# A nanobody against a Streptomyces DUF6023 family protein

The target was a DUF6023 family protein from Streptomyces.

Target sequence: MREALGTETIDDRDPLFVEAGVERVGDGIHARPELAPGAEYEVVVACAGKGRVRLSIGGEPTGRGVRCDGVPTTRRASGSRQAMEIDATGEAGAAGMVGWRVSKVKK

Starting nanobody, numbered sequentially along the chain: QVQLQESGGGLVQAGGSLRLSCAASGSLFFLFRTGWYRQAPGKEREFVATISAHDYTYYADSVKGRFTISRDNAKNTVYLQMNSLKPEDTAVYYCAVDLYARRSGRSEETYWGQGTQVTVSS

A model of the two together, with the target as the first chain:
Amino acid sequence: MREALGTETIDDRDPLFVEAGVERVGDGIHARPELAPGAEYEVVVACAGKGRVRLSIGGEPTGRGVRCDGVPTTRRASGSRQAMEIDATGEAGAAGMVGWRVSKVKK
Amino acid sequence: QVQLQESGGGLVQAGGSLRLSCAASGSLFFLFRTGWYRQAPGKEREFVATISAHDYTYYADSVKGRFTISRDNAKNTVYLQMNSLKPEDTAVYYCAVDLYARRSGRSEETYWGQGTQVTVSS
């Protein structure tokens, strides 16, 4: 079956899912999810290939960035009235794929 | 680019068990949702089980209580434990991974494995 539309309905049964995506490191991540003010979220970013990406969440740099070794980096973040800014940009020489997932945090 | 390889199929007597594996090559597998489907000769492919990115599971009614889907993100592998097998479970089993890429609103691509044969004799 070329169109597996049933798999889309399956994601509707994941109450924690907000969004996810994958981009080429050269294009980077520039996600702007609208998240409920005061609610807590988990942002997971991973990069696969070579080099490193610089990561910022909510306009704040996340320290040393994310190596493109496939190991995920996880950060907690709160929603606000403004869309959350998630940016990942490859450093010089970085290549590969970079992905992210935003999830609600269950209390 | 995700390549999927199913394994663990074979011939088993009714009442027996098998564990199928779906190993993904490529990175970032943990970001995506995965499912198992099956197709018997002359029939349409049917849904068996799925596991979400947060390990929420859903099963077809015909396999509930007998099959269990699970994930090992460190190995980029999804499993289907099949217990109490019946002759009607005979089929080629496929794993599928649904890549959800979102930029400016979305894009999506589904990858299928090559399948593994499960044969349940009476």

Every structure and binding outcome described here was predicted by computation, not measured.

## The edge of CDR2 and the CDR1 contacts

The first candidate, Tyr58→Lys + Leu99→Met, was predicted to be advantageous. In CDR2, Tyr58 had rested against the target's Arg13; lysine kept that contact and added a salt bridge to the target's Glu8. In CDR3, Met99 reached the target's Val22, whereas leucine had found no lasting partner. Either gain could have mattered, and the pair became the baseline, the design used for further replacements and comparisons.

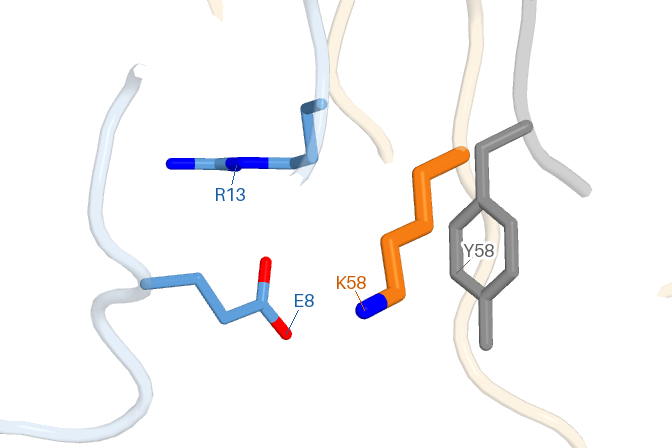
Tyr58→Lys beside target Glu8 and Arg13, with the old side chain gray, the new one orange and target residues blue. Only one of the repeated predictions is pictured each time, with dashes for its possible hydrogen bonds; some don't hold up in repeat predictions, and the text doesn't count them.

Phe30→Leu + Arg33→Glu + Tyr56→Arg was predicted to be severely damaging. No reliable binding arrangement emerged, so the new contacts could not be read. Previously, Phe30 had touched the target's Pro72 and hydrogen-bonded through its backbone to Arg101, Arg33 had met target Ile10, and Tyr56 had covered target Asp14 and Pro15. Losing two aromatic rings was a plausible cause, although the charge reversal could also have contributed.

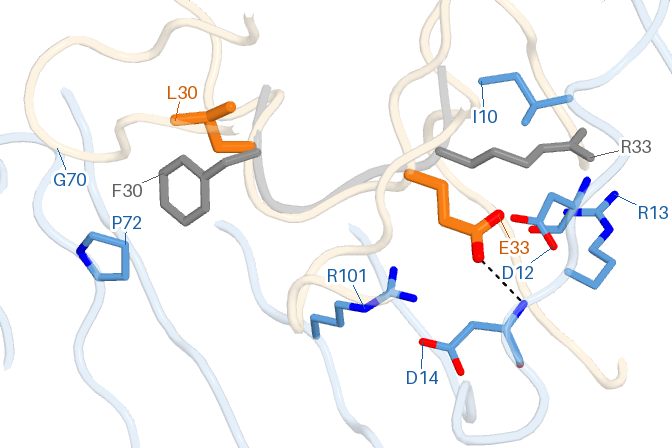
Arg33→Glu and Phe30→Leu, with target Ile10, Arg13, Pro72 and Arg101.

## CDR3 and the hydrophobic patch under CDR1

Predicted binding was reduced by Ala101→Pro + Arg102→Thr + Thr110→Ser. Ala101 had formed a backbone hydrogen bond with the target's Ala20, which disappeared with proline, a residue with no amide hydrogen to donate. Arg102's salt bridge to target Glu19 gave way to threonine contacts with target Glu23 and Trp100 as the nanobody shifted. Position 110 was peripheral throughout, so the first two replacements were the likelier causes.

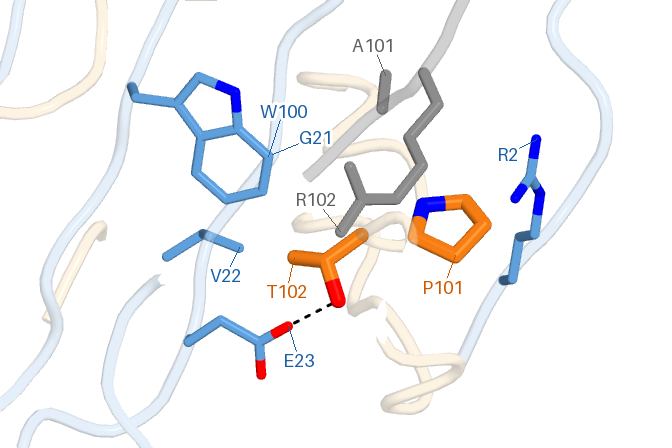
Arg102→Thr and Ala101→Pro near target Val22, Glu23 and Trp100, with the old binder laid onto the new pose.

Leu28→Phe + Lys58→Arg + Ala101→Glu was predicted to be tolerated, without displacing the baseline. Phe28 kept leucine's contacts with target Ala46 and Cys47 and exchanged Val98 for Ala48. Arg58 preserved the salt bridge to target Glu8, while Glu101 still touched target Phe17 but lost the backbone bond to Ala20. The binder moved, and gains and losses may have cancelled.

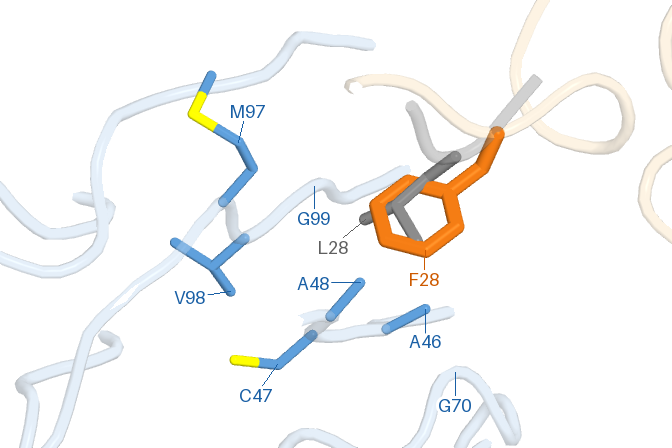
Leu28→Phe near target Ala46, Cys47, Ala48 and Val98.

Leu28→Phe + Ala53→Pro + Ser104→Gly was superior by the score, and all three were carried forward. Phe28 lay on target Ala46 and Ala48, and Pro53 added target Phe17 to alanine's contact with target Arg101. Gly104 made a backbone hydrogen bond to target Asp11, where serine had no persistent contact. Binder Gly105 and Arg33 also bonded to the backbones of target Ile10 and Thr9, respectively. Glycine's flexibility may have let CDR3 settle along this loop, though its contribution was not isolated.

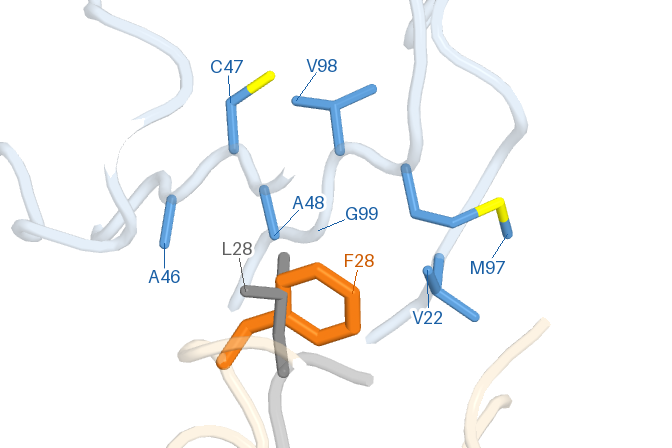
Leu28→Phe among target Ala46, Ala48, Met97 and Val98.

## The target's acidic loop

His54→Thr + Met99→Leu + Gly104→Ser was expected to hurt badly. His54 had hydrogen-bonded to both Asp14 and Ser103 of the target; the shorter threonine kept Asp14 and a contact with Leu16 but lost Ser103. The two reversions gave up the contacts with target Val22 and Asp11, and the nanobody shifted. Three separate attachments had thus been thinned or removed together.

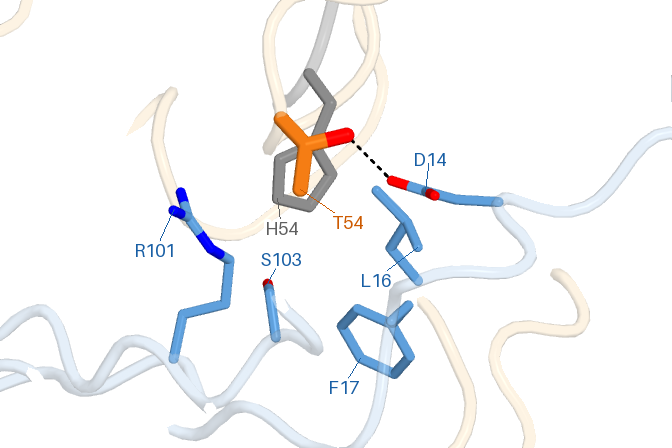
His54→Thr near target Asp14, Leu16 and Ser103.

Lys58→Glu + Thr110→Gln was inferior by the score. In the current baseline, Lys58 formed salt bridges with the target's Glu8 and Asp12. Glutamate still leaned on target Arg13, but lost both bridges and placed a negative charge near target Asp11. Since position 110 only grazed the target with either residue, the charge reversal was the more convincing explanation.

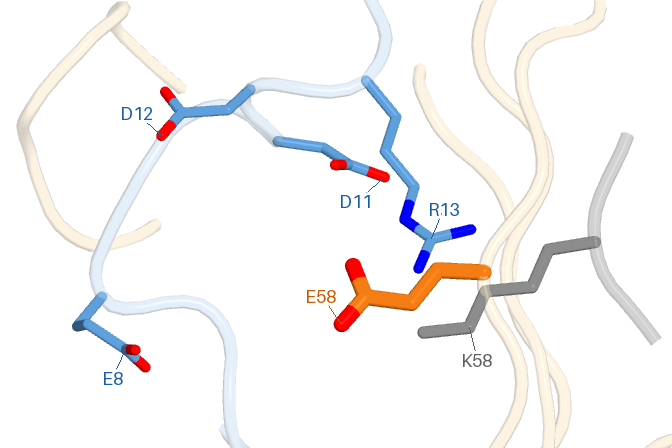
Lys58→Glu with target Glu8, Asp11, Asp12 and Arg13.

Tyr56→Val + Asp98→Met was predicted to be harmful. Tyrosine's broad ring had spanned the target's Arg13, Asp14 and Pro15, while valine reached only Asp14. Asp98 had lain against target Ile10, whereas methionine merely brushed Leu5. Binder Arg103 also lost its salt bridge to target Asp11, suggesting a loosening that extended beyond the replaced residues.

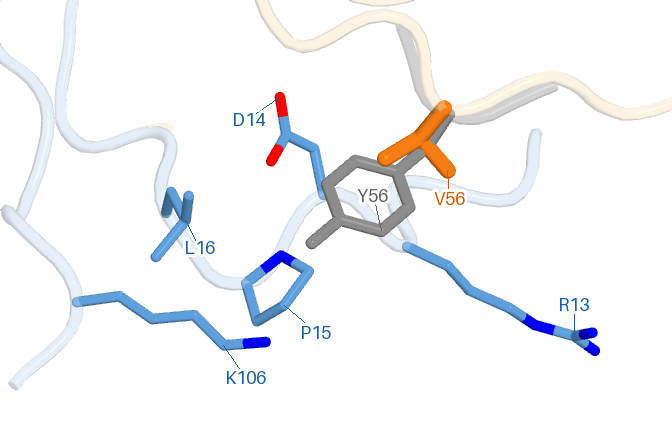
Tyr56→Val over target Arg13, Asp14 and Pro15.

With Arg103→Met + Glu108→Trp, predicted binding fell. Arg103 had formed a salt bridge with the target's Asp11, hydrogen-bonded to the backbone of Phe17 and paired backbone to backbone with Val18. Methionine, which lacks arginine's charge and side-chain hydrogen-bond donors, held none of these. Trp108 found target Ala4, where glutamate had only skimmed Arg2, but this apparently could not compensate.

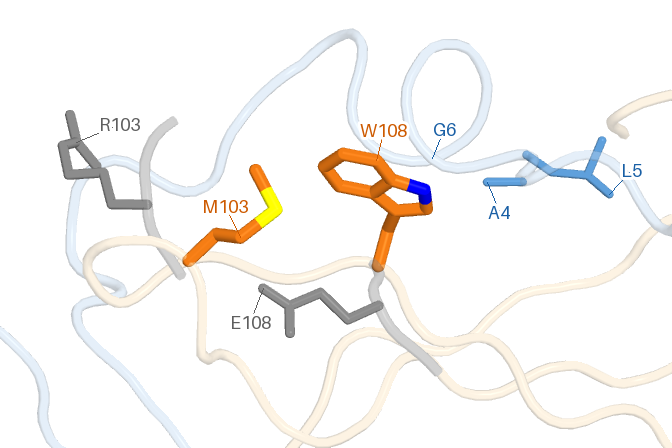
Arg103→Met and Glu108→Trp with target Ala4, Leu5 and Gly6, the old binder laid onto the new pose.

## Aromatic and polar residues of CDR1 and CDR2

Phe30→Trp + Ser52→Gln + His54→Tyr was predicted to be highly damaging, and the candidate could not be placed on the target with confidence. In the baseline, Phe30 fitted against target Ala46 and Pro72, while Ser52 and His54 both hydrogen-bonded to target Asp14. Every replacement was larger than the original, so crowding was a reasonable but unconfirmed explanation.

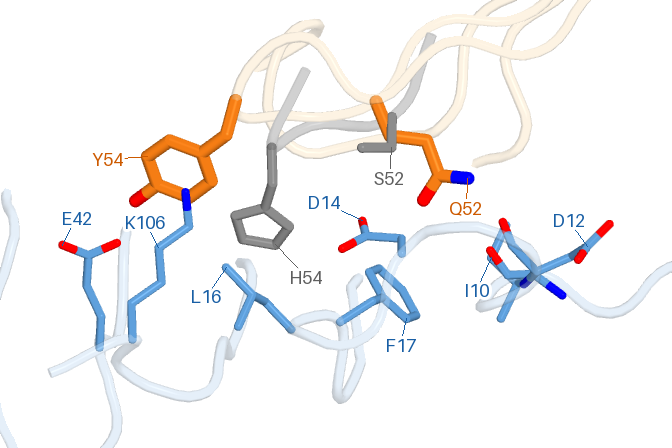
His54→Tyr and Ser52→Gln near target Asp14, Leu16 and Phe17, with the candidate laid onto the baseline's pose.

Phe28→Tyr + Asp98→Val left predicted binding essentially unchanged, and the baseline stayed. Tyr28 kept target Ala48 and traded Ala46 for Val22 and Met97, suggesting that this patch accepted either ring. Val98 lost aspartate's contact with target Ile10. Binder Arg103 exchanged its salt bridge to target Asp11 for a hydrogen bond to that residue's backbone, which may have softened the loss.

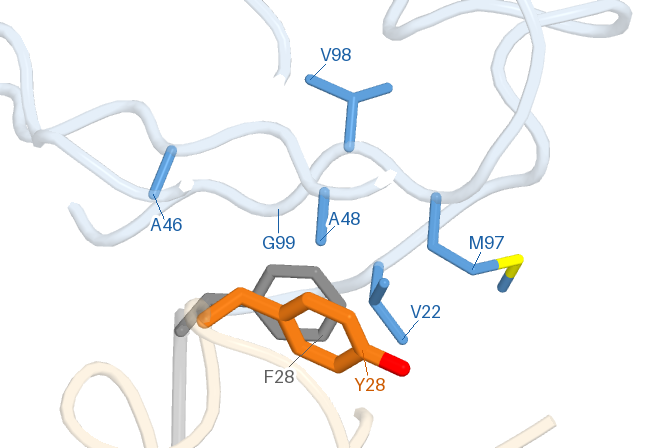
Phe28→Tyr among target Val22, Ala46, Ala48 and Met97.

Phe32→Tyr + Ser52→Thr + Tyr56→Val was expected to hurt. Phe32 had covered the target's Ala20, Gly21 and Val22, but tyrosine made no lasting contact in the shifted complex, perhaps because its hydroxyl suited that nonpolar surface poorly. Thr52 preserved serine's hydrogen bond to target Asp14, while Val56 again lost target Arg13 and Pro15. The two aromatic positions were the likelier sources of the decline.

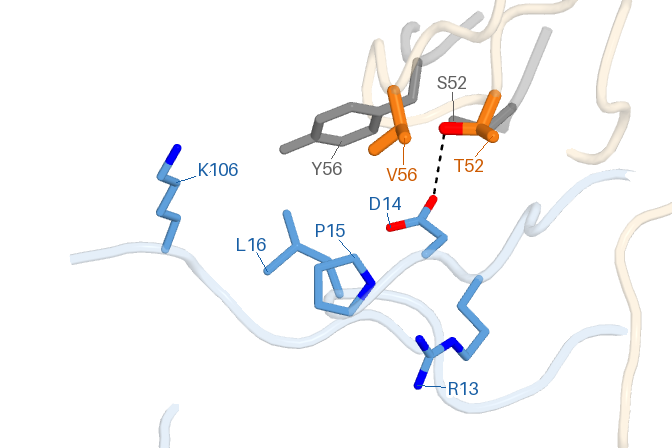
Tyr56→Val and Ser52→Thr beside target Arg13, Asp14 and Pro15.

## Around the target's Ile10 and Ala20

Arg33→Ala + Gly104→Ser was predicted to be harmless but offered no gain, so it was not kept. Arg33 had formed a salt bridge with target Glu8 and a hydrogen bond to the Thr9 backbone. Alanine lost both, yet stayed against target Ile10 and bonded through its own backbone to Asp11, a partner that position 104 relinquished. The nanobody shifted, and its His54 left target Asp14. The contacts did not readily explain why so many losses cost so little.

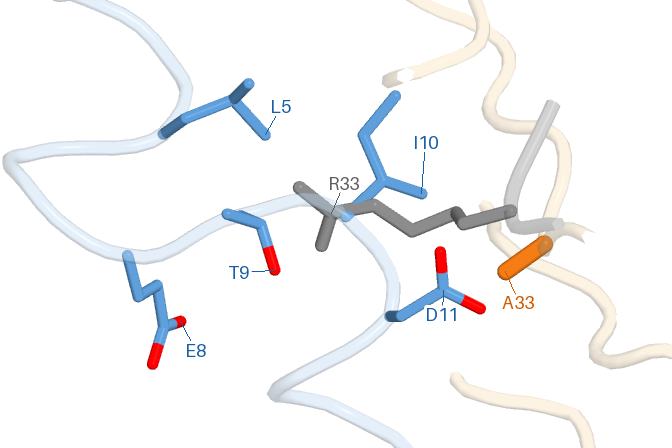
Arg33→Ala near target Glu8, Thr9, Ile10 and Asp11.

The single replacement Ala101→Gly was predicted to be helpful and entered the baseline. Glycine gave up alanine's contacts with the target's Ile10 and Phe17 but retained the backbone hydrogen bond to Ala20. Meanwhile, binder His54 gained a contact with target Phe17. Removing the methyl group may have eased the local fit or allowed a more comfortable backbone conformation.

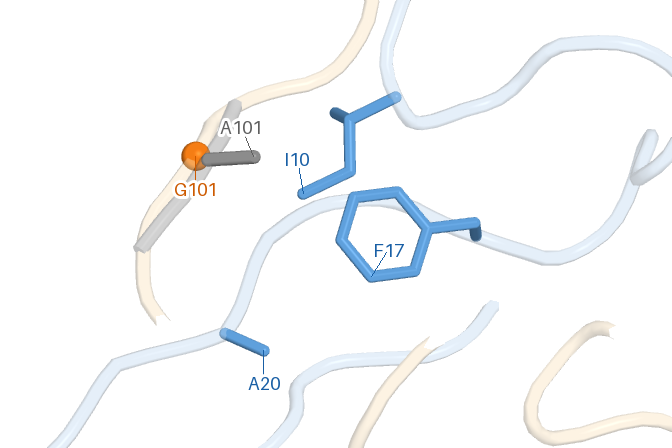
Ala101→Gly with target Ile10, Phe17 and Ala20.

Gly101→Leu + Gly105→Ile sharply reduced predicted binding. Leu101 kept the backbone bond to target Ala20 and touched Phe17, but Ile105 lost glycine's backbone bond to target Ile10. Binder Arg33 and Lys58 also lost their links to target Thr9 and Asp12, respectively. The branched isoleucine may have disturbed CDR3's fit along this loop, although leucine could have shared the blame.

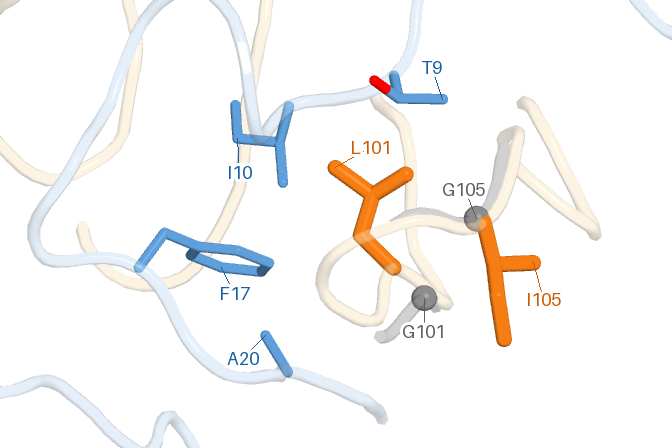
Gly101→Leu and Gly105→Ile near target Thr9, Ile10, Phe17 and Ala20.

On its own, Arg33→Leu was predicted to be harmful. Leucine kept the contact with target Ile10 and added Arg13, but could not reproduce arginine's hydrogen bond to the Thr9 backbone. Binder His54 also lost its packing against target Phe17 and Ser103. Because alanine had been tolerated in an earlier combination, the cost may have come from accommodating leucine's branched shape as well as from the missing bond.

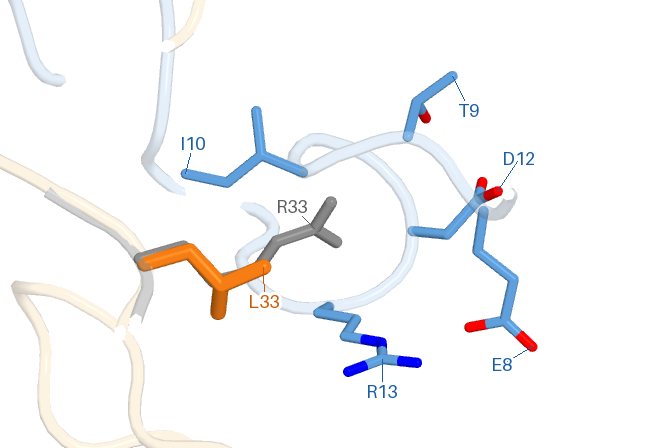
Arg33→Leu among target Thr9, Ile10 and Arg13.

Thr57→Ser + Asp98→Ala + Gly101→Phe was far inferior by the score. Position 57 went from a glancing contact with target Arg13 to none, and Ala98 still met target Ile10 as aspartate had. Phe101, however, lost the backbone bond to target Ala20 and only grazed Val22 as the nanobody moved. That bond had been lost before without a net penalty, so poor room for the ring seemed the better inference.

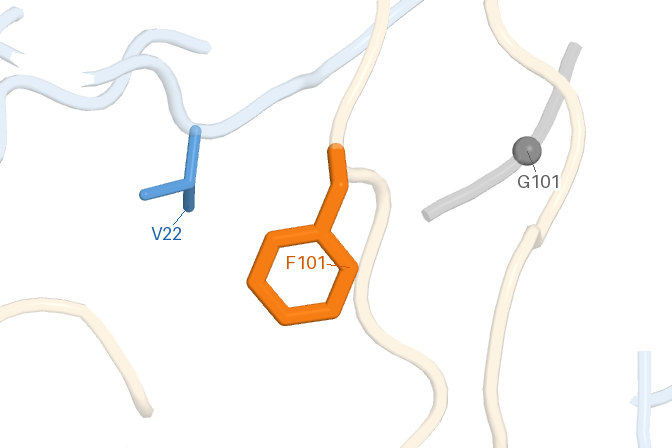
Gly101→Phe near target Val22, with the old binder laid onto the new pose.

## What the target asked of a binder

The best design combined Leu28→Phe + Ala53→Pro + Tyr58→Lys + Leu99→Met + Ala101→Gly + Ser104→Gly. Its predicted binding was greatly improved over the start, and its interface was modelled with confidence.

Final sequence: QVQLQESGGGLVQAGGSLRLSCAASGSFFFLFRTGWYRQAPGKEREFVATISPHDYTKYADSVKGRFTISRDNAKNTVYLQMNSLKPEDTAVYYCAVDMYGRRGGRSEETYWGQGTQVTVSS

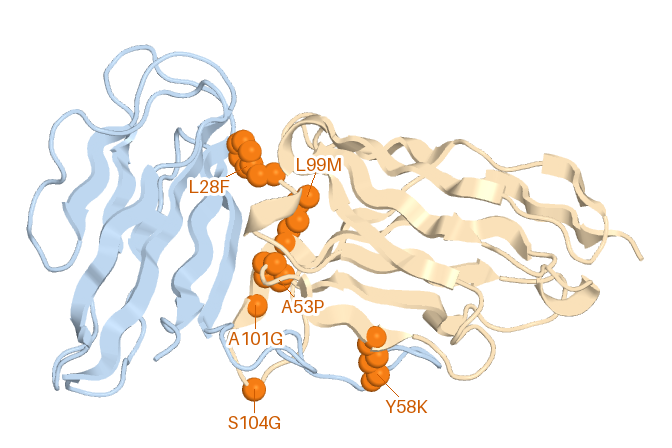
The whole final complex, with the target pale blue, the binder pale orange and side chains that differ from the start as orange spheres.

The predictions favored a hydrophobic CDR1: an aromatic ring at binder position 28 near target Ala48, Phe30 against target Ala46 and Pro72, Leu31 against target Val44 and Trp100, and Phe32 over target Ala20 and Gly21. Binder Pro53 and Met99 supplied further nonpolar contacts with target Phe17 and Val22, respectively.

Along the target's acidic loop, they favored positive charge and hydrogen-bond donors: Lys58 facing target Glu8 and Asp12, Arg103 at target Asp11, Arg33 at the backbone of target Thr9, and Ser52 and His54 at target Asp14. Binder Tyr56 provided a broad cover for target Arg13 through Pro15. In CDR3, they favored glycine at 101, 104 and 105, where the binder's backbone bonded to target Ala20, Asp11 and Ile10, respectively.

The predictions argued against leucine at binder position 33. Less certainly, because these replacements came in combinations, they also disfavored negative charge at 58, a small side chain at 56, replacing His54 or Arg103, and bulky hydrophobic residues at 101 or 105.